The target is a YkoF-type putative thiamin/hydroxymethyl pyrimidine-binding protein from Bacillales incertae sedis, and the binder is an antibody Fv. All structures here are computed, as is every judgment of whether binding rises, falls or holds; nothing is measured.

Target sequence: MIISAQVALYPLSRPDIDQIVSDALAELEKLKVEGLQIEVGSMSSVLRGEEELVWRAIRLLFSEGGKKNPVVLHVTVSNECGC

Starting design: VH: QVQLQQSGPGLVKPSGTLSLTCAVSGASISGYYYWSWVRQSPGRGLEWIGGIYYTGSSDYSPSLKSRVTMSVDQPKNQFSLHLTSVTAADTAVYYCARMAYSSSYWGQGTLVTVSS VL: DIQLTQSPSSLSVSVGDRVTITCRASQAIHFFLAWYQQKPGKAPKLLLYAADTLASGVPSRFSGSGSGTDFTLTISSLQPEDFATYYCQHRYEWHFFGGGTKVEIK

Predicted starting complex, target first:
Amino acid sequence: MIISAQVALYPLSRPDIDQIVSDALAELEKLKVEGLQIEVGSMSSVLRGEEELVWRAIRLLFSEGGKKNPVVLHVTVSNECGC
Amino acid sequence: QVQLQQSGPGLVKPSGTLSLTCAVSGASISGYYYWSWVRQSPGRGLEWIGGIYYTGSSDYSPSLKSRVTMSVDQPKNQFSLHLTSVTAADTAVYYCARMAYSSSYWGQGTLVTVSS
Amino acid sequence: DIQLTQSPSSLSVSVGDRVTITCRASQAIHFFLAWYQQKPGKAPKLLLYAADTLASGVPSRFSGSGSGTDFTLTISSLQPEDFATYYCQHRYEWHFFGGGTKVEIK
Repeated sequence: MIISAQVALYPLSRPDIDQIVSDALAELEKLKVEGLQIEVGSMSSVLRGEEELVWRAIRLLFSEGGKKNPVVLHVTVSNECGC
Repeated sequence: QVQLQQSGPGLVKPSGTLSLTCAVSGASISGYYYWSWVRQSPGRGLEWIGGIYYTGSSDYSPSLKSRVTMSVDQPKNQFSLHLTSVTAADTAVYYCARMAYSSSYWGQGTLVTVSS
Repeated sequence: DIQLTQSPSSLSVSVGDRVTITCRASQAIHFFLAWYQQKPGKAPKLLLYAADTLASGVPSRFSGSGSGTDFTLTISSLQPEDFATYYCQHRYEWHFFGGGTKVEIK
């Protein structure tokens, strides 16, 4: 099943927020070869792919974004991805 | 069922261009999938050449990047490989494949021989 | 780029044996490793994805484990149809394959 997820990563208490988010999204880009589609927006990103892959990508985003600082990750998931 | 059917010449002269096409049936090439080419020569095992996402975005193996291009023909539901300046080292069985997260589908394989 | 080293390169075994094949990545790839089986004259067949998850229709005697850099394919009791070459493949940024492990009859 193909699903979509809107994700927004918010690093907390850091002056380098844009770099932390950019670095975490770069790790997700490595999953393109697994069939993950990523559309990066100014306020959030949209992930599309096989359901299990999308969930693993969300976990990877959270762990990478939060490995040196607290984060909030906002996630909205839908099975109505236009698939 | 998804099927990949390869076509293209099996003999290419040195310094020429190897060109192969993979026709897809049972699925749209416009789906959320990554379409790959892999080759296998005697004694070398499987070598990933590159892949193309349905959007036309492509990734190529660093060792082949300067000589390889790939394209998608959405109306024909096909994707293609072009490898330039071939030598005997490029003699191999070439496969097209759809490599998804939980599945893979492979073409039948095409032996391409580089010989005068 | 991330290189994969498989070991052993070949293995001589009997039906019923437990077979263990390892794959080591030069850099961490989390769980994004696949295993393939290939018989002579045939395209590779996906056995496992995400390091430990069986592909559809693959018998339960196949299992995988590992994360990060060290991964293992195990065949719990080898069957006659399992004599083949096995490849690992990472699916993290690239689709690079390991060098393969040929499993032969003793």

Numbering is sequential along each chain. Binder residues carry H: (heavy) or L: (light), and unprefixed residues belong to the target.

The starting Fv sits across two helices and the neighboring strands. CDR-L3 follows the helix from Glu27 to Glu34, where L:Arg91 forms a salt bridge. CDR-H2 holds Lys32 through H:Ser57 and H:Asp59. In CDR-H3, H:Tyr101 packs against Glu34, Glu52 and Leu53, and both it and H:Ser102 hydrogen-bond to Glu50.

## Step 1: H:Y32G/L:Y92F

H:Tyr32 in CDR-H1 covers Ile2, Gln37, Arg48 and Cys83. L:Tyr92 in CDR-L3 hydrogen-bonds to Glu27 and packs on Lys30 and Leu31. The short version: likely worse binding. No reliable pose emerges. The pair removes a ring and a hydroxyl, and their effects cannot be separated.

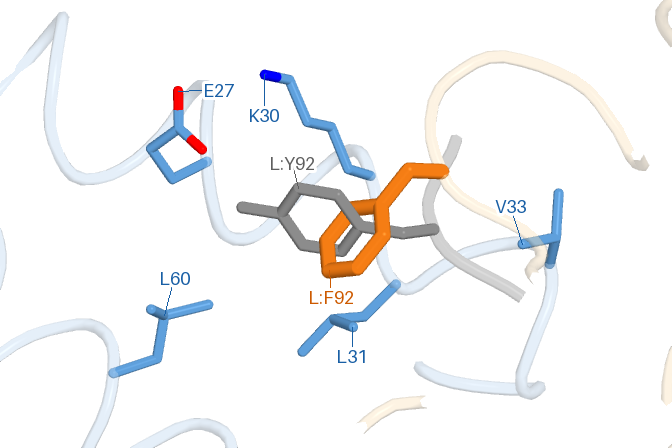
L:Y92F laid onto the parent pose near Glu27, Lys30 and Leu31, with the old side chain gray, the new one orange and target residues blue. Only one of the repeated predictions is pictured each time, with dashes for its possible hydrogen bonds; a bond that most other predictions lack is treated as absent in the text.

## Step 2: L:T53S/L:R91K

L:Thr53 in CDR-L2 only grazes Glu52 and Arg56, while L:Arg91 packs and pairs with Glu34. In silico, affinity falls far below that of the parent sequence. The placement is uncertain. Lysine keeps the charge but lacks arginine's flat, multi-donor guanidinium, which may matter at Glu34.

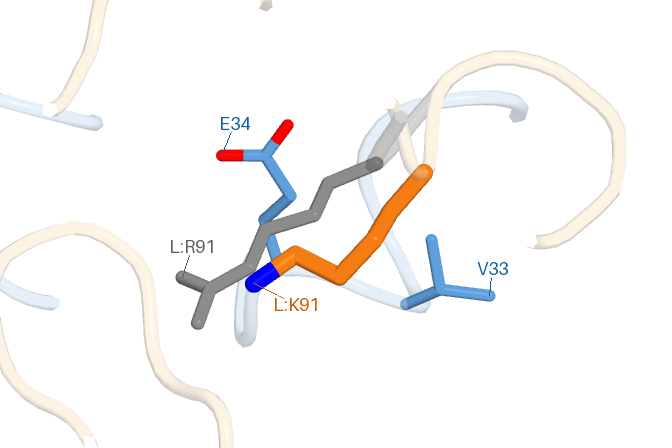
L:R91K beside Val33 and Glu34.

## Step 3: H:Y34Q/L:R91K

H:Tyr34 in CDR-H1 rests on Val33, and L:Arg91 bridges to Glu34. With these mutations, the binder is predicted to bind less tightly. Again no pose is dependable. The recurring lysine is suspect, though polar glutamine may also be a poor neighbor for valine.

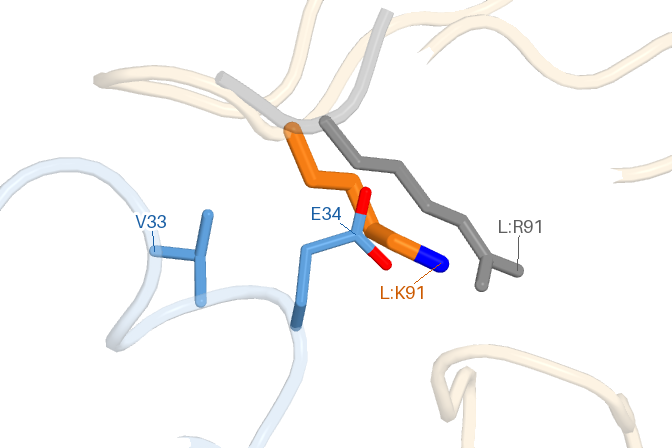
L:R91K with Val33 and Glu34.

## Step 4: H:Y34F/L:W94T

Both H:Tyr34 and CDR-L3's L:Trp94 face Val33, the tryptophan only marginally. Under this pair, predicted binding is essentially unaffected, and the parent sequence stays. H:Phe34 still packs on Val33 and L:Thr94 brushes it, suggesting that neither hydroxyl nor indole is essential. H:Ser57 and H:Asp59 release Lys32, and H:Tyr53 leaves Gln37, without evident net cost.

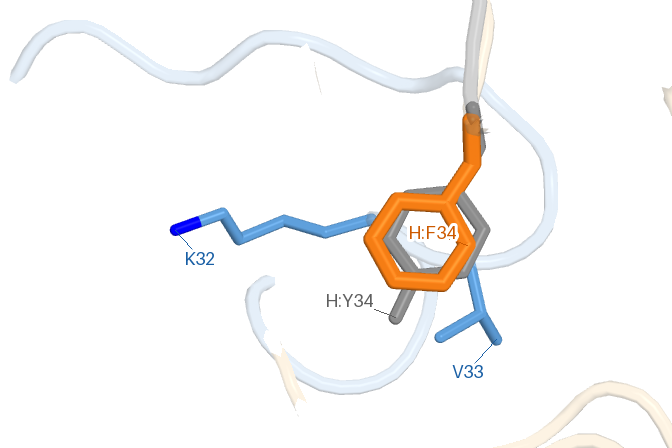
H:Y34F beside Lys32 and Val33.

## Step 5: H:Y53K/L:Y49S

H:Tyr53 in CDR-H2 lies against Lys32 and Gln37, and framework residue L:Tyr49 just reaches Glu52. Against the parent sequence, the variant is computed to be weaker. Its pose is unresolved. Two rings are gone, and a new positive charge near Lys32 could be repulsive.

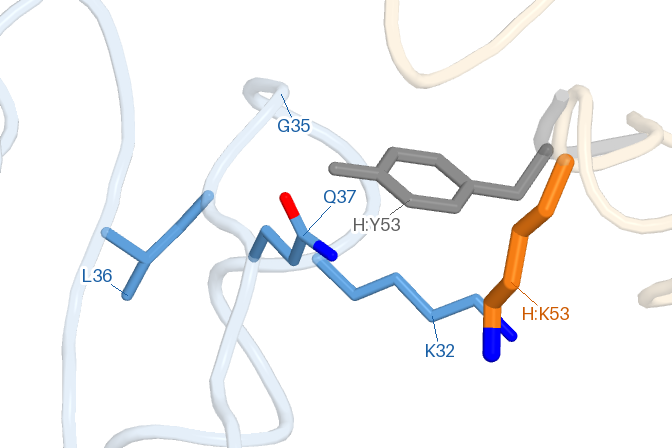
H:Y53K laid onto the parent pose near Lys32, Gly35 and Gln37.

## Step 6: L:R91D/L:H95D

L:Arg91 pairs with Glu34, and L:His95, also in CDR-L3, packs on Val33 and hydrogen-bonds to its backbone. The computed binding call is a large loss. No convincing complex forms. Two carboxylates near Glu34 would plausibly replace attraction with repulsion.

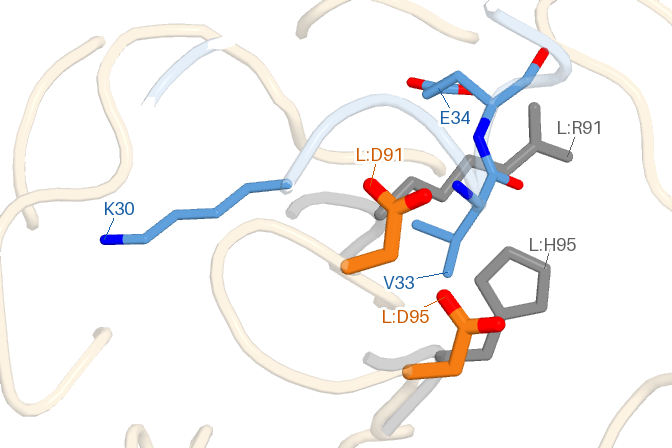
L:R91D/L:H95D laid onto the parent pose near Lys30, Val33 and Glu34.

## Step 7: H:Y32A/L:Y92F

H:Tyr32 spans Ile2, Gln37, Arg48 and Cys83, and L:Tyr92 contacts Glu27, Lys30 and Leu31. In short, binding is likely much worse. This differs from step 1 only by a methyl group at H:32, so alanine seems less suitable than glycine. Without a trustworthy pose, contacts cannot explain why.

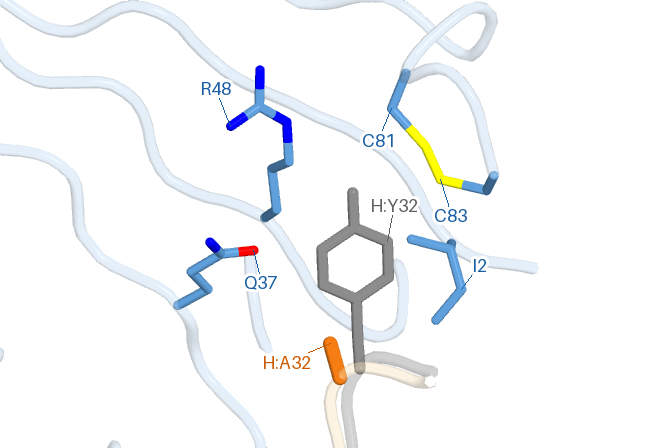
H:Y32A laid onto the parent pose near Ile2, Gln37, Arg48 and Cys83.

## Step 8: H:Y34L/L:F31D

H:Tyr34 packs on Val33, while L:Phe31 in CDR-L1 makes only glancing contact with Arg56. In silico, affinity improves greatly, and this variant becomes the parent sequence.

H:Leu34 keeps the Val33 contact. L:Asp31 forms a salt bridge with Arg56, and L:Phe32 now packs on that arginine too. The same CDR-H2 contacts disappear as in step 4. Trading an underused ring for a complementary charge is the likeliest source of the gain, though leucine may contribute.

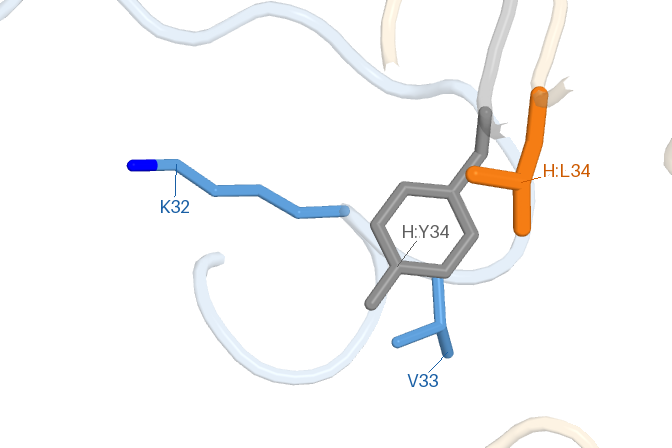
H:Y34L beside Lys32 and Val33.

## Step 9: H:L34M/L:F32P

H:Leu34 touches Val33, and L:Phe32 in CDR-L1 sits against Leu31, Arg56 and Leu60. With these mutations, the modelled binder holds the target far less tightly. Its position is poorly defined. Methionine is a mild change, so suspicion falls on proline, which removes the ring and constrains the loop.

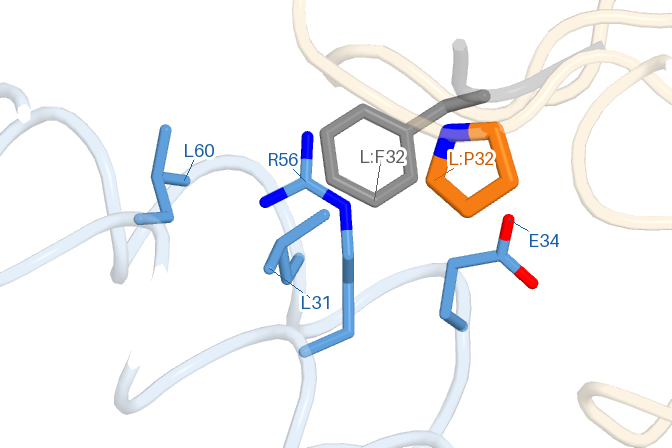
L:F32P laid onto the parent pose near Leu31, Arg56 and Leu60.

## Step 10: L:F32H/L:E93S

L:Phe32 covers the two leucines and Arg56. L:Glu93 in CDR-L3 packs on Lys30 and shares a backbone-to-backbone hydrogen bond with it. Under this pair, expected binding is much worse. No pose is credible. Histidine may be too polar for the leucines, and serine offers Lys30 less surface and no opposing charge.

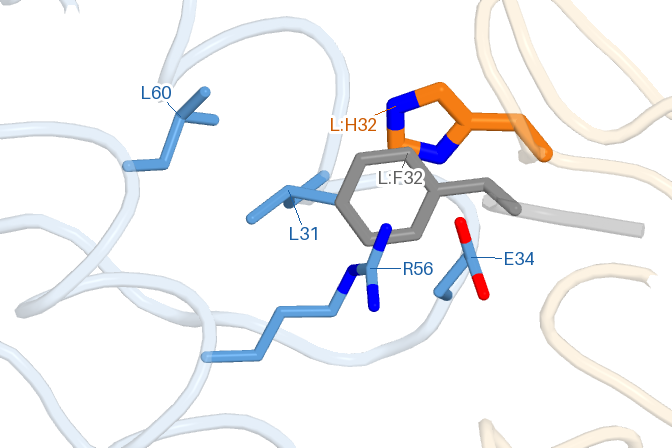
L:F32H among Leu31, Glu34, Arg56 and Leu60.

## Step 11: L:F32I/L:Y49F

L:Phe32 packs on Leu31, Arg56 and Leu60. In the current parent sequence, L:Tyr49 packs on Glu52 and hydrogen-bonds to it. By comparison, the variant is predicted to be far weaker. The docking is unreliable. Hydrophobicity alone may not replace a flat ring at L:32, but the missing L:49 hydroxyl could equally be responsible.

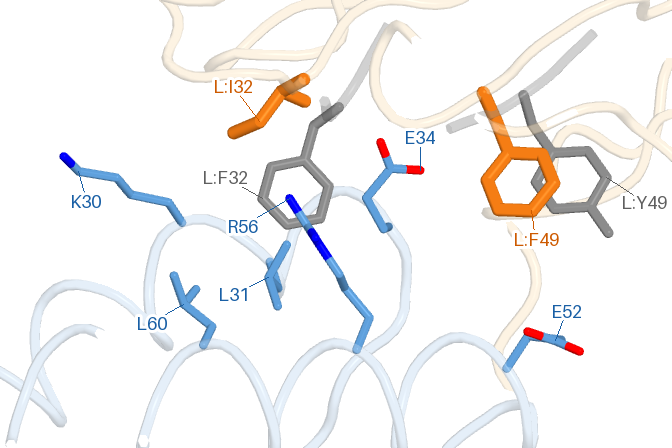
L:F32I/L:Y49F with Leu31, Glu52, Arg56 and Leu60.

## Step 12: L:Y49H/L:Y92H

L:Tyr49 hydrogen-bonds to Glu52, and L:Tyr92 to Glu27 while lying on Lys30 and Leu31. The predicted call is a heavy loss. The Fv finds no settled position. Smaller, more polar histidines probably cannot match the reach or packing of these tyrosines.

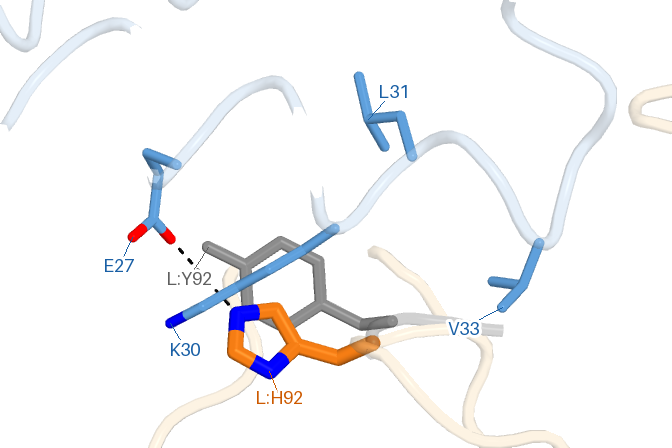
L:Y92H near Glu27, Lys30 and Leu31.

## Step 13: H:Y32K/L:Y49R

H:Tyr32 covers Ile2, Gln37, Arg48 and Cys83, and L:Tyr49 engages Glu52. The short version: likely far worse binding.

L:Arg49 forms a salt bridge with Glu52, and H:Tyr101 gains a hydrogen bond to the same glutamate. However, H:Lys32 retains only Gln37, and H:Leu34 comes off Val33. The new polar contacts apparently fail to offset lost packing or a positive charge placed near Arg48.

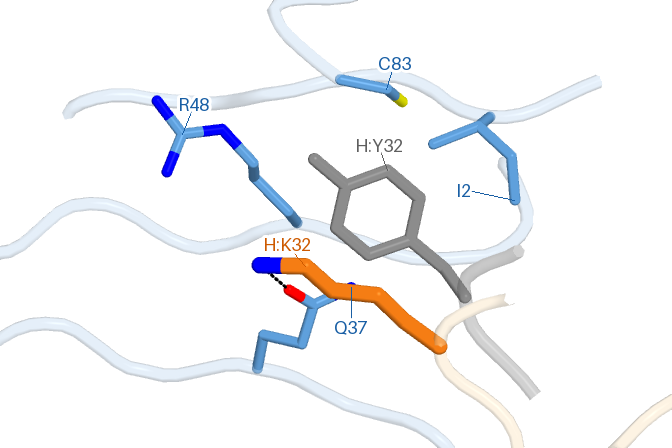
H:Y32K near Ile2, Gln37, Arg48 and Cys83.

## Step 14: L:Y49N/L:E93T

L:Tyr49 contacts Glu52, and L:Glu93 lies along Lys30. In silico, affinity declines sharply from the parent sequence. There is no dependable pose. Asparagine may be too short for Glu52, and branched, neutral threonine may suit Lys30 less well than glutamate.

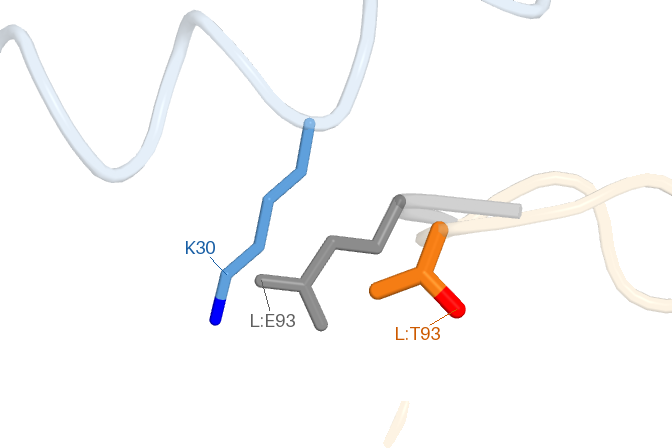
L:E93T beside Lys30.

## Step 15: H:Y32G/H:Y53F

H:Tyr32 packs on Ile2, Gln37, Arg48 and Cys83. H:Tyr53 currently rests on Lys32 and hydrogen-bonds to its backbone. With these mutations, the binder is expected to bind more tightly, and both are carried forward.

H:Gly32 makes little contact, but H:Phe53 spreads over Lys32, Gly35 and Gln37. H:Tyr33 now packs on Ile2, and H:Ser57 and H:Asp59 return to Lys32. Removing bulk may let the two loops settle differently against the target. H:Y32G was also in step 1's weaker variant, so its effect may depend on the surrounding sequence.

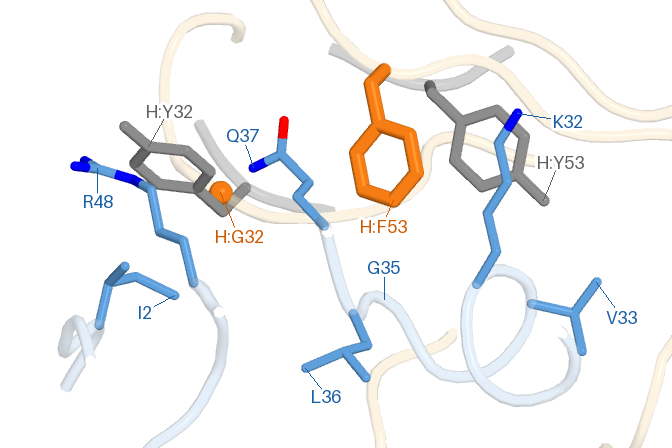
H:Y32G/H:Y53F with Ile2, Lys32, Gly35 and Gln37.

## Step 16: H:F53Y/L:E93S

H:Phe53 packs on Lys32, Gly35 and Gln37, and L:Glu93 holds Lys30. Under this pair, computed binding is far worse.

H:Tyr53 only skims Gly35 and Gln37, and L:Ser93 has no persistent contact. H:Leu34 loses Val33, while H:Ser57 and H:Asp59 lose Lys32. The hydroxyl may fit the rearranged loops badly, but L:E93S also appears in step 10's large drop, so either could be the cause.

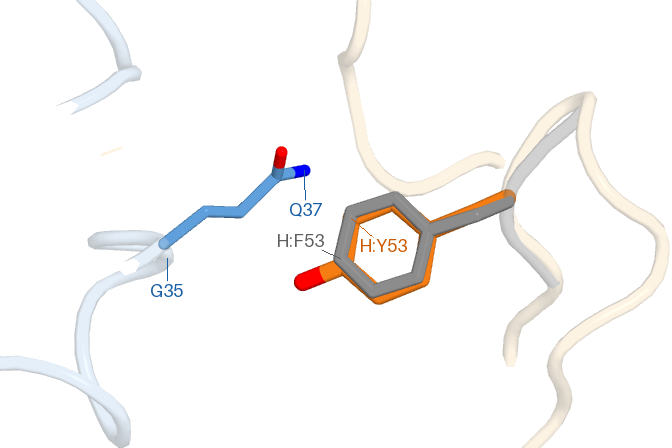
H:F53Y near Gly35 and Gln37, with the old binder laid onto the new pose.

## Step 17: L:Y92F/L:W94Y

L:Tyr92 hydrogen-bonds to Glu27 and packs on Lys30 and Leu31, while L:Trp94 sits at the edge of Val33. Versus the parent sequence, the variant is predicted to be stronger, and it is kept.

L:Phe92 packs on Glu27, Lys30 and Leu31, and L:Tyr94 remains peripheral. L:His30 now hydrogen-bonds to Glu27, perhaps compensating for the lost hydroxyl, and L:Phe32 adds contact with Glu34. Neither mutation is isolated. Given steps 1 and 7, L:Y92F is not a guaranteed gain.

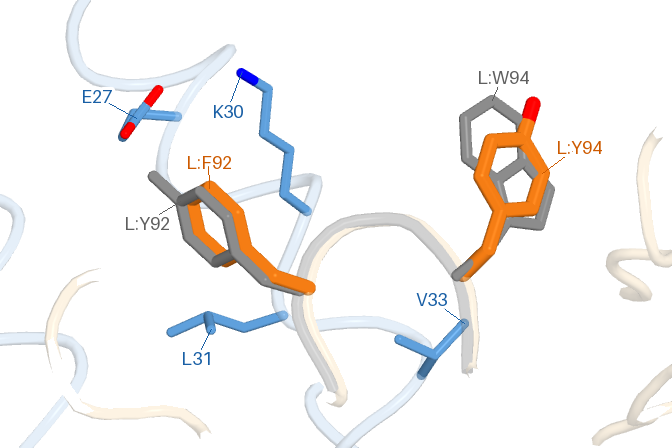
L:Y92F/L:W94Y with Glu27, Lys30, Leu31 and Val33.

## The resulting design

The best design is the step 17 variant, which carries H:Y32G/H:Y34L/H:Y53F/L:F31D/L:Y92F/L:W94Y. Its interface is modelled with confidence, and it is predicted to bind far better than the starting design.

Final sequence: VH: QVQLQQSGPGLVKPSGTLSLTCAVSGASISGGYLWSWVRQSPGRGLEWIGGIFYTGSSDYSPSLKSRVTMSVDQPKNQFSLHLTSVTAADTAVYYCARMAYSSSYWGQGTLVTVSS VL: DIQLTQSPSSLSVSVGDRVTITCRASQAIHDFLAWYQQKPGKAPKLLLYAADTLASGVPSRFSGSGSGTDFTLTISSLQPEDFATYYCQHRFEYHFFGGGTKVEIK

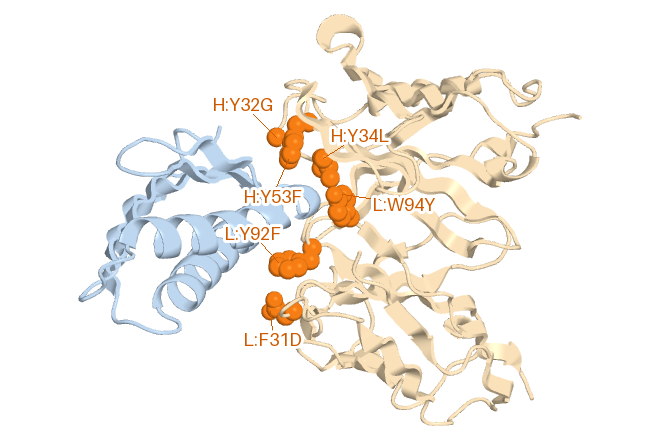
The whole final complex, with the target pale blue, the binder pale orange and side chains that differ from the start as orange spheres.

## What this target wants

Because every step pairs two mutations, preferences at single positions are inferences.

The predictions favor complementary charges at specific sites: arginine at L:91 for Glu34, aspartate at L:31 for Arg56, and glutamate at L:93 beside Lys30. They also favor nonpolar packing, with phenylalanines at L:32 and L:92 around Leu31 and leucine at H:34 on Val33. Phenylalanine at H:53, paired with glycine at H:32, suits the Lys32 to Gln37 stretch.

The favored design keeps hydrogen bonds from L:Tyr49 to Glu52, L:His95 to the Val33 backbone and L:His30 to Glu27. H:Tyr101 and H:Ser102 on Glu50, and H:Ser57 and H:Asp59 on Lys32, also carry the interface but are never varied. L:94 appears tolerant.

The predictions disfavor acids near Glu34, lysine at L:91, H:32 or H:53, alanine at H:32, and histidine at L:92. Every variant replacing L:Phe32, L:Tyr49 or L:Glu93 also fares worse. An added salt bridge is no assurance of better predicted binding when packing elsewhere is lost.